Substitutions in a minibinder against a RES domain-containing protein

The target is a RES domain-containing protein from Geobacteraceae.

Target sequence: MEEYCFCAFSAHATNPSRWSDGSFRIWQGAQAVATAIHEALHHAARIFVSRYGAKALDDWEEERTLVSAECTALLVDVTGLSSRYGWLVEEDHSRCQELGRFIRDRHQPGVLYDSARHTGGVCAAIFHRDALGSPKMAESVTFTISGGTLIATDASGKEVASRPTP

Starting binder: MLSVKEEIDSYFDDDDDYEFPNELTEENREEYAEFLREYFKILDGDPDLTLTEEEIEEYLSLFKSVRVTFVMLVPSYLLSNN

Backbone model:
């Protein structure tokens, strides 16, 4: 169970993300559940449109599990810098990936950054598994689509976030 | 063929048992100062950038000591295997 919580650190990662060009794995999370949900909905919305186009698939459903981990470290803090360095929140990740590689190559455990998807939210990208401990699974969140809008629903059935498909 | 659990387990490696510092100290300060001298060249896109010692001292505050819980969403099918 613990190993699955860190599956993002598996070797031979090939999927680029904001802080990695795919040559190394990172663990990406948020300080708040709401921020994590908005980040995950953005990713799901982009994948949905790429796979299905703009069609409404009102019977589509995917389940996600909240996973938490503790971090005690010195992190590179770039929160509050996106107005000065706009590339920190842009869809083109090439500059973030260059910075992420530099931070990782210097054996720094990770970076704190502003969420591009949830105003006021703080995210972390962690480059080394040893910087994270005490992983825990929590309740599930269900992603559905209705009328071209992705919706996140908690275990009690309450809508906690939504994002239109592009 | 391997089960989904066995396939996932084959991707985990034994990382080193490195303990990351959680605070800036006199002992590690120069390492972080050296990091900053190169960091801003990347951040500003200027490979010739040079920081003064006063600027280095000010920018050491960019290293944030955290003791926090982070959360993420994982596709549930990755966690439900036997």
């Amino acid at each position: 169970m613990e190993e699955y919580c860190f599956c993002a650190f598996s070797a031979h990662a090939t999927n680029p993300s904001r802080w990695s060009d795919g040559s190394f794995r990172i663990w990406q999370g948020a300080q708040a559940v709401a921020t994590a949900i908005h980040e995950a909905l953005h990713h799901a919305a982009r994948i949905f449109v790429s796979r299905y186009g703009a069609k409404a698939l009102d019977d589509w459903e995917e389940e996600r599990t909240l996973v938490s981990a503790e971090c005690t470290a010195l992190l590179v803090d770039v929160t509050g810098l996106s107005s000065r360095y706009g590339w920190l929140v842009e869809e083109d990740h090439s500059r973030c990936q260059e910075l992420g590689r530099f931070i990782r190559d210097r054996h720094q455990p990770g970076v704190l950054y502003d969420s591009a998807r949830h105003t006021g939210g703080v995210c972390a990208a962690i480059f080394h598994r040893d910087a994270l401990g005490s992983p825990k699974m929590a309740e599930s969140v269900t992603f559905t689509i209705s009328g071209g809008t992705l919706i996140a629903t908690d275990a009690s059935g309450k809508e906690v976030a939504s994002r239109p498909t592009p | 063929m391997l089960s989904v659990k066995e396939e996932i387990d084959s991707y985990f490696d034994d990382d080193d048992d490195y303990e990351f510092p959680n605070e800036l100290t006199e002992e590690n300060r120069e390492e972080y100062a050296e990091f900053l001298r190169e960091y801003f060249k990347i951040l500003d896109g200027d490979p010739d950038l040079t920081l003064t010692e006063e600027e280095i001292e000010e920018y050491l505050s960019l290293f944030k000591s955290v003791r926090v819980t982070f959360v993420m969403l994982v596709p549930s099918y990755l966690l439900s295997n036997n």

All structures and binding effects described here are computed, not measured.

The first step, R67L/L73I in the binder's strand, reduces predicted binding, so the starting design remains the current lead. L67 packs against target E70 and T72, where arginine only grazed the surface. I73 keeps target I37, A40, R64 and L66 and adds A36, but loses V141 and F143. Isoleucine branches closer to the backbone and may fit this hydrophobic pocket less well, though the loss cannot be assigned to either substitution alone.

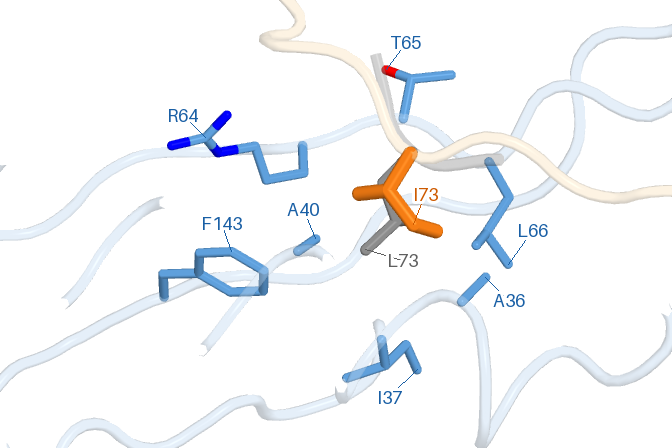
L73I, with the old side chain in gray, the new one in orange and target residues, including I37, A40, L66 and F143, in blue. In every panel, a dashed line is a polar contact in that particular model; some don't hold up in repeat predictions, and the text doesn't count them.

With I42F, in the binder's second helix, predicted binding is unchanged and the lead stays. Phenylalanine covers the same target residues as isoleucine, E98, L99 and F102, while a backbone hydrogen bond to target R95 disappears. The larger side chain seems to fit without finding additional surface.

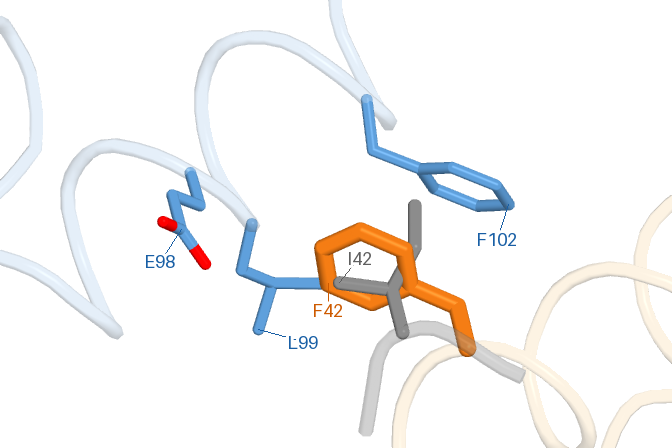
I42F with target E98, L99 and F102.

Y39F, in the same helix, gives a predicted gain and becomes the current lead. Tyrosine lay against target V76, L99 and F102, and phenylalanine adds V78 and I103. The tyrosine hydroxyl made no hydrogen bond to the target, so removing it probably avoids burying a polar group in a nonpolar patch. Elsewhere, binder K64 forms a salt bridge with target D77.

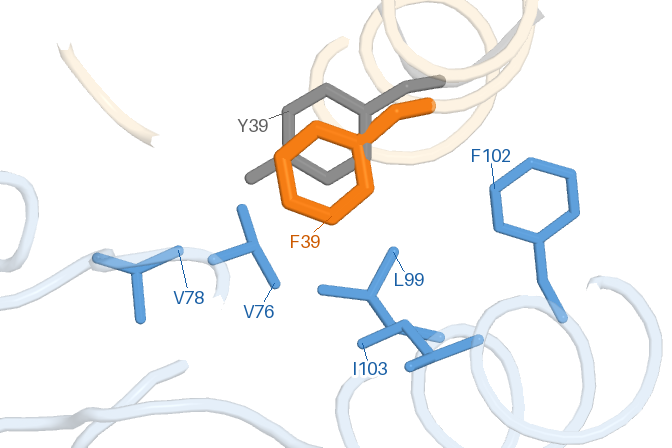
Y39F with target V76, V78, L99, F102 and I103.

Next, K5F in the binder's first helix leaves predicted binding unchanged and is not kept. In the current lead, lysine only brushes target E3, and phenylalanine finds no lasting partner. A hydrophobic ring offers little without a surface to bury it against.

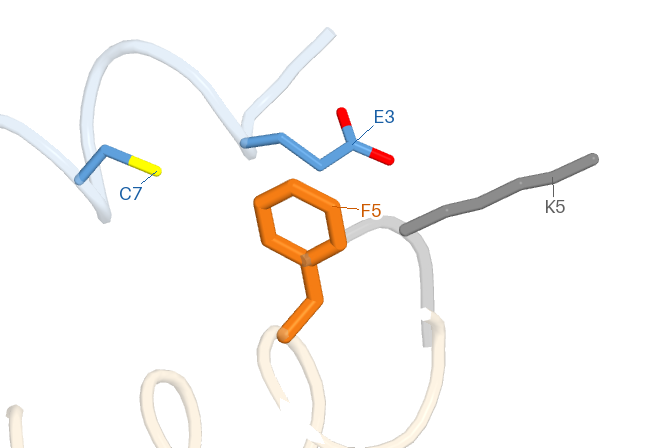
K5F near target E3 and C7, with the old binder laid onto the new pose.

F39M makes no appreciable difference to predicted binding, and F39 stays. Methionine holds target V76, L99 and F102 but gives up V78 and I103. It thus touches the same residues as the original tyrosine yet performs like phenylalanine. This suggests that nonpolar character matters more here than a ring or the extra reach.

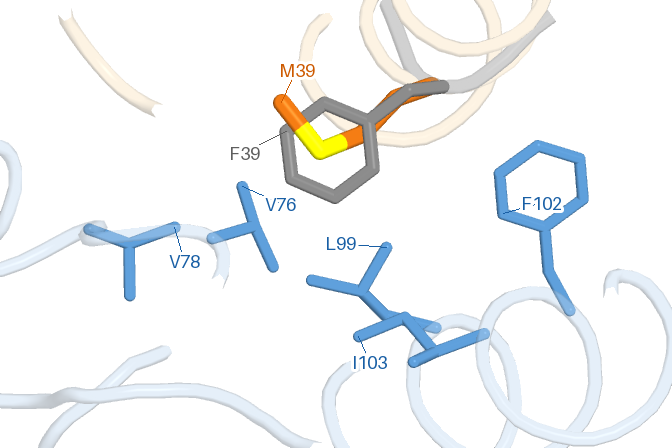
F39M with target V76, V78, L99, F102 and I103.

Predicted binding is also unchanged by V4R, in the first helix, and the lead stands. Valine rested against target E3. Arginine could in principle pair with that glutamate, but makes no persistent contact. A nearby opposite charge does not guarantee a salt bridge.

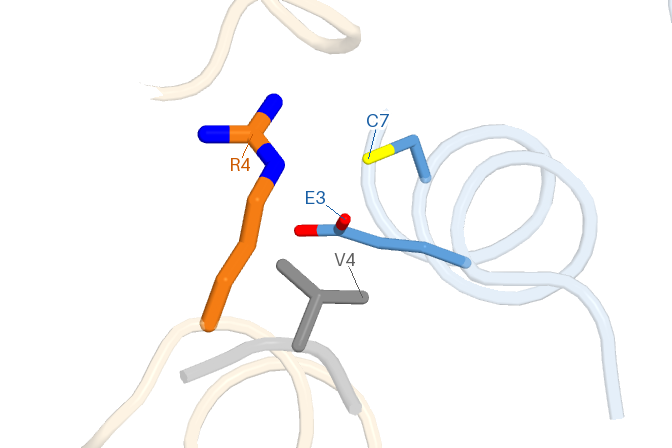
V4R near target E3 and C7, with the old binder laid onto the new pose.

The strand pair V71A/V74W brings neither a predicted gain nor a loss, and is set aside. A71 still touches target V33 but no longer A36 or L66, while W74 trades target V67 for F6. Their backbone hydrogen bonds, to target A30 and T65 respectively, survive. That pairing may explain the tolerance, although opposing effects could also cancel.

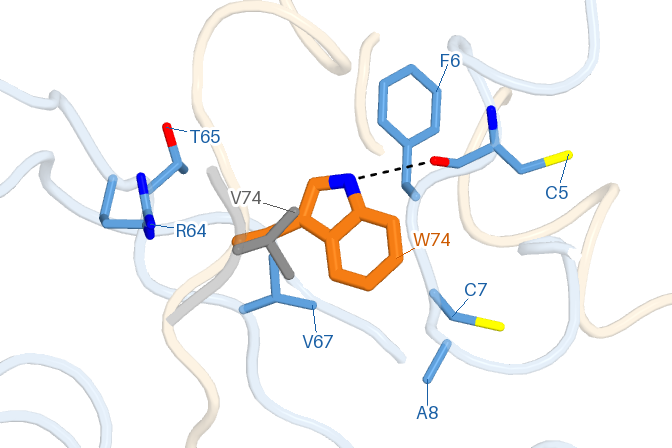
V74W with target residues including F6, T65 and V67.

V71L leaves predicted binding where it was, so valine stays. Leucine keeps the backbone bond to target A30 and the packing on V33 and L66, exchanging A36 for A32 and S68. The position appears to accept aliphatic side chains of different sizes while its backbone remains paired.

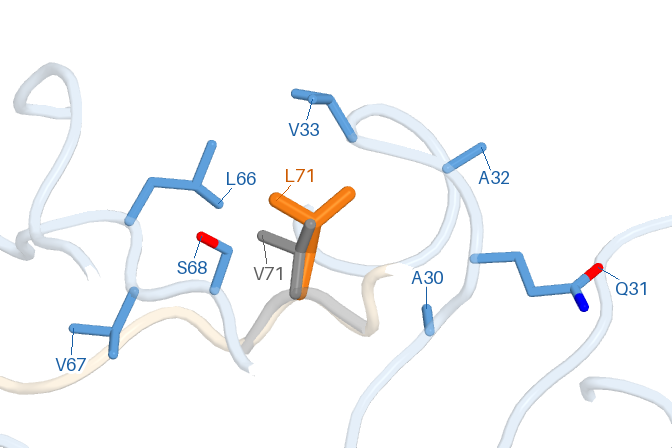
V71L with target residues including A30, A32, V33, L66 and S68.

For V66H, earlier in the strand, predicted binding is again unchanged and the lead is retained. Valine packed on target C71 and L75 and made a backbone hydrogen bond with A73. Histidine makes only glancing contacts in that area. The contacts do not explain why this carries no apparent cost.

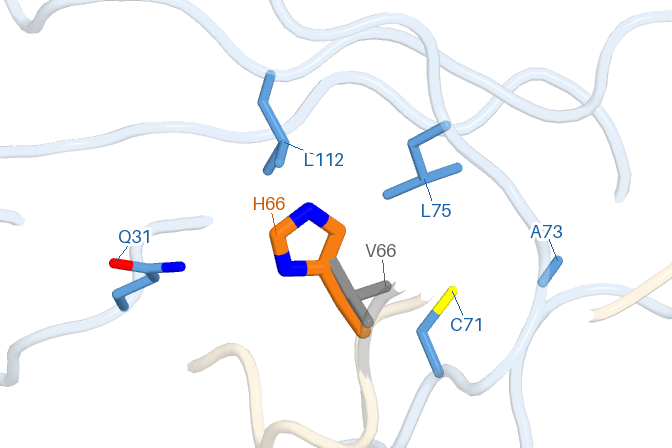
V66H with target residues including C71, A73, L75 and L112.

F20V, in the loop after the binder's first helix, improves predicted binding and joins F39 in the current lead. Valine keeps target P109, D130 and A131, releases H107 and H128, and touches A73. Around it, binder Y18 now packs on target H128, binder P21 packs on target P109, and binder Y32 hydrogen-bonds to target Q108. The smaller side chain plausibly lets its neighbors settle closer to the target.

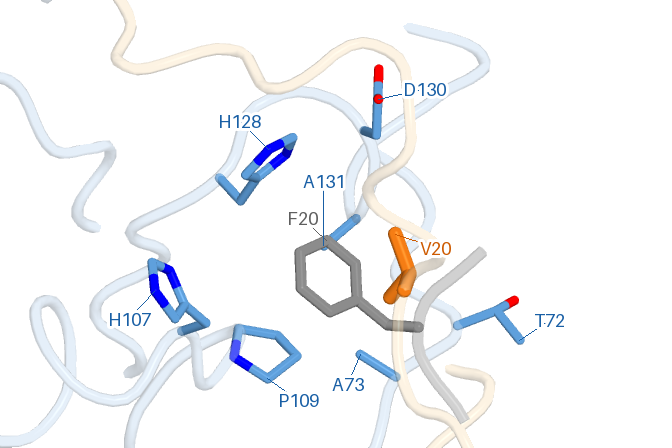
F20V with target residues including A73, H107, P109, H128, D130 and A131.

With L43F, in the second helix, predicted binding holds level, and leucine is kept. Phenylalanine preserves the packing on target Y85, W87 and L99 and the backbone bond to R95, and adds V78, L81 and L88. However, binder F39 stops packing on target I103, as does binder D44 on target Y85. The ring may gain its contacts at its neighbors' expense.

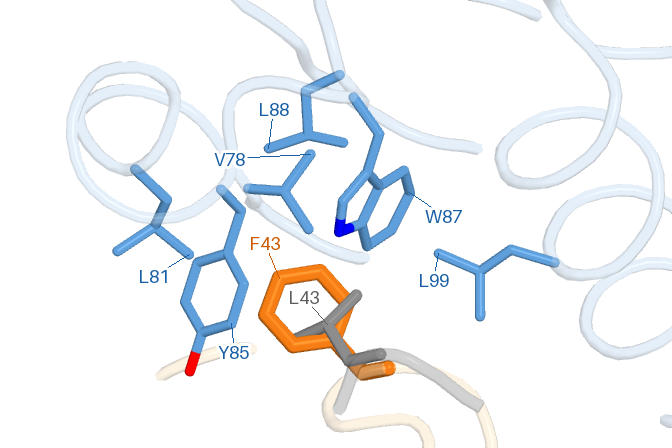
L43F with target V78, L81, Y85, W87, L88 and L99.

The loop substitution Y18W yields no predicted change and is not carried forward. Tyrosine packed on target H107 and H128 and hydrogen-bonded to the H107 backbone. Tryptophan spreads onto Q108 and P109 as well, losing that bond but making one from its own backbone to H128. The two arrangements appear roughly equivalent.

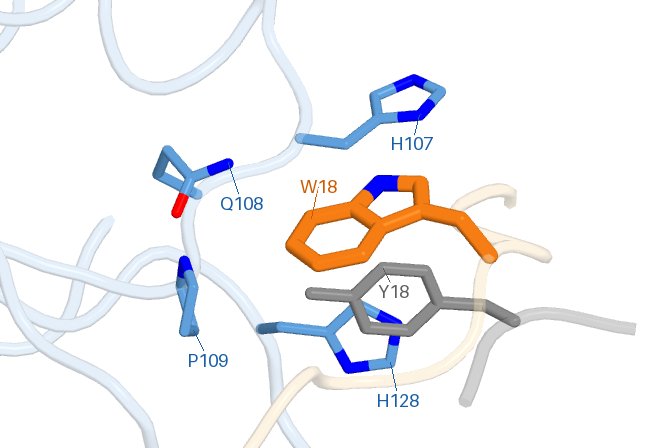
Y18W with target H107, Q108, P109 and H128.

Predicted binding is unchanged with F35M, in the second helix, so the lead stays. Methionine retains target F102, R106 and Q108 but loses V76 and I103. As at binder position 39, a flexible nonpolar chain seems able to stand in for the ring. The salt bridge between binder K64 and target D77 also disappears, without an evident net penalty.

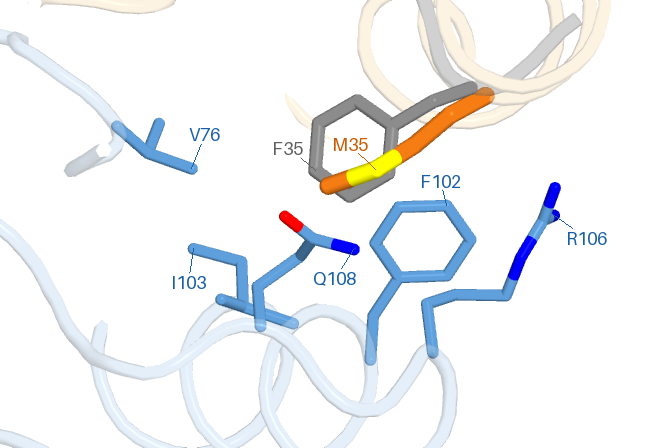
F35M with target V76, F102, I103, R106 and Q108.

D17S/M72Q is neutral for predicted binding, and neither substitution is kept. Binder loop position 17 has no stable target contact with either side chain. In the strand, Q72 preserves methionine's packing on target W27 and its backbone pairing with V67, and adds hydrogen bonds to W27 and the Q28 backbone. These may only repay the cost of taking a polar amide out of water.

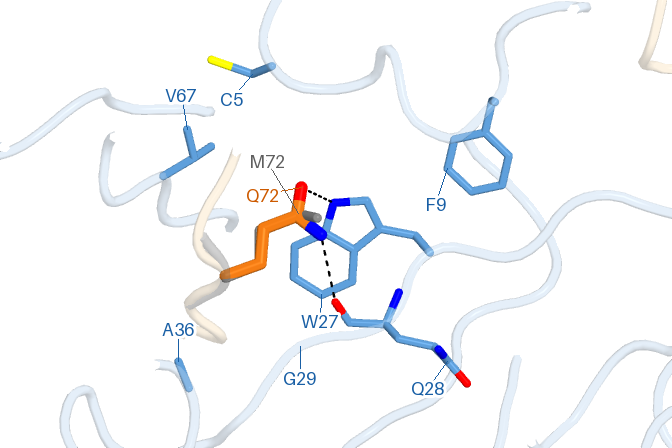
M72Q with target residues including W27, Q28 and V67.

E7Y/E31Y produces a predicted gain, and both enter the current lead. In the first helix, E7 had no consistent partner, whereas Y7 packs on target F9. In the second, E31 barely reached target Q108, whereas Y31 hydrogen-bonds to the backbone of R106. Binder I8 and Y11 also gain contacts with target W27 and H12, respectively. Both tyrosines engage surface that the glutamates left unused, but their separate contributions are unknown.

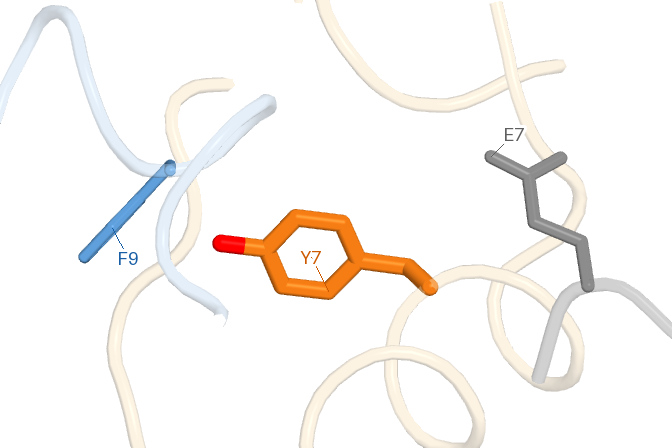
E7Y with target F9, the old binder laid onto the new pose.

Y7I leaves predicted binding unchanged, so tyrosine stays. Isoleucine also packs on target F9, although binder Y11 loses its contact with target H12. Hydrophobic contact appears sufficient at this position, with no particular need for the ring or hydroxyl.

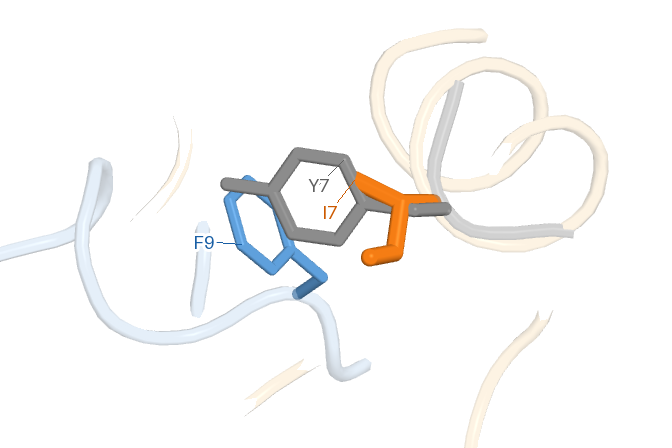
Y7I with target F9.

The best design overall carries E7Y/F20V/E31Y/Y39F. Its predicted binding is greatly improved over the start, and its interface is modelled with confidence.

Final binder: MLSVKEYIDSYFDDDDDYEVPNELTEENREYYAEFLREFFKILDGDPDLTLTEEEIEEYLSLFKSVRVTFVMLVPSYLLSNN

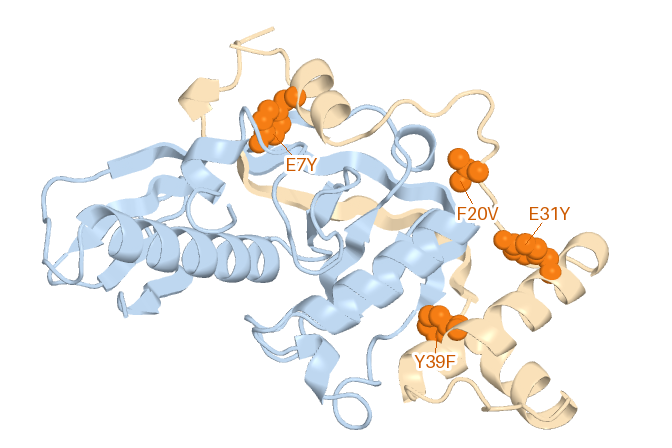
The whole final complex, with the target in pale blue, the binder in pale orange and the side chains that differ from the start as orange spheres.

The predictions favor a binder whose strand, around positions 64 to 76, pairs backbone to backbone with the target between E63 and L75. Binder F70, never varied, packs against target W27, L75 and L112, while L73 reaches I37, V141 and F143. Leucine is the safer choice at 73, since R67L/L73I gave a predicted loss. Binder positions 66, 71, 72 and 74 appear more tolerant.

On the second helix, the predictions favor nonpolar side chains at binder positions 35, 39, 42 and 43, covering target V76, W87, L99 and F102. Phenylalanine or methionine suits 39, where tyrosine is best avoided. In the loop, compact valine is preferred to phenylalanine at 20, with an aromatic residue at 18 against target H107 and H128.

At the edges, the favored combination is a hydrophobic contact from binder position 7 to target F9 and a tyrosine at 31 that reaches the target R106 backbone. Added bulk at binder positions 18, 42 and 43 brings no predicted gain, nor does a new ring or charge that finds no partner.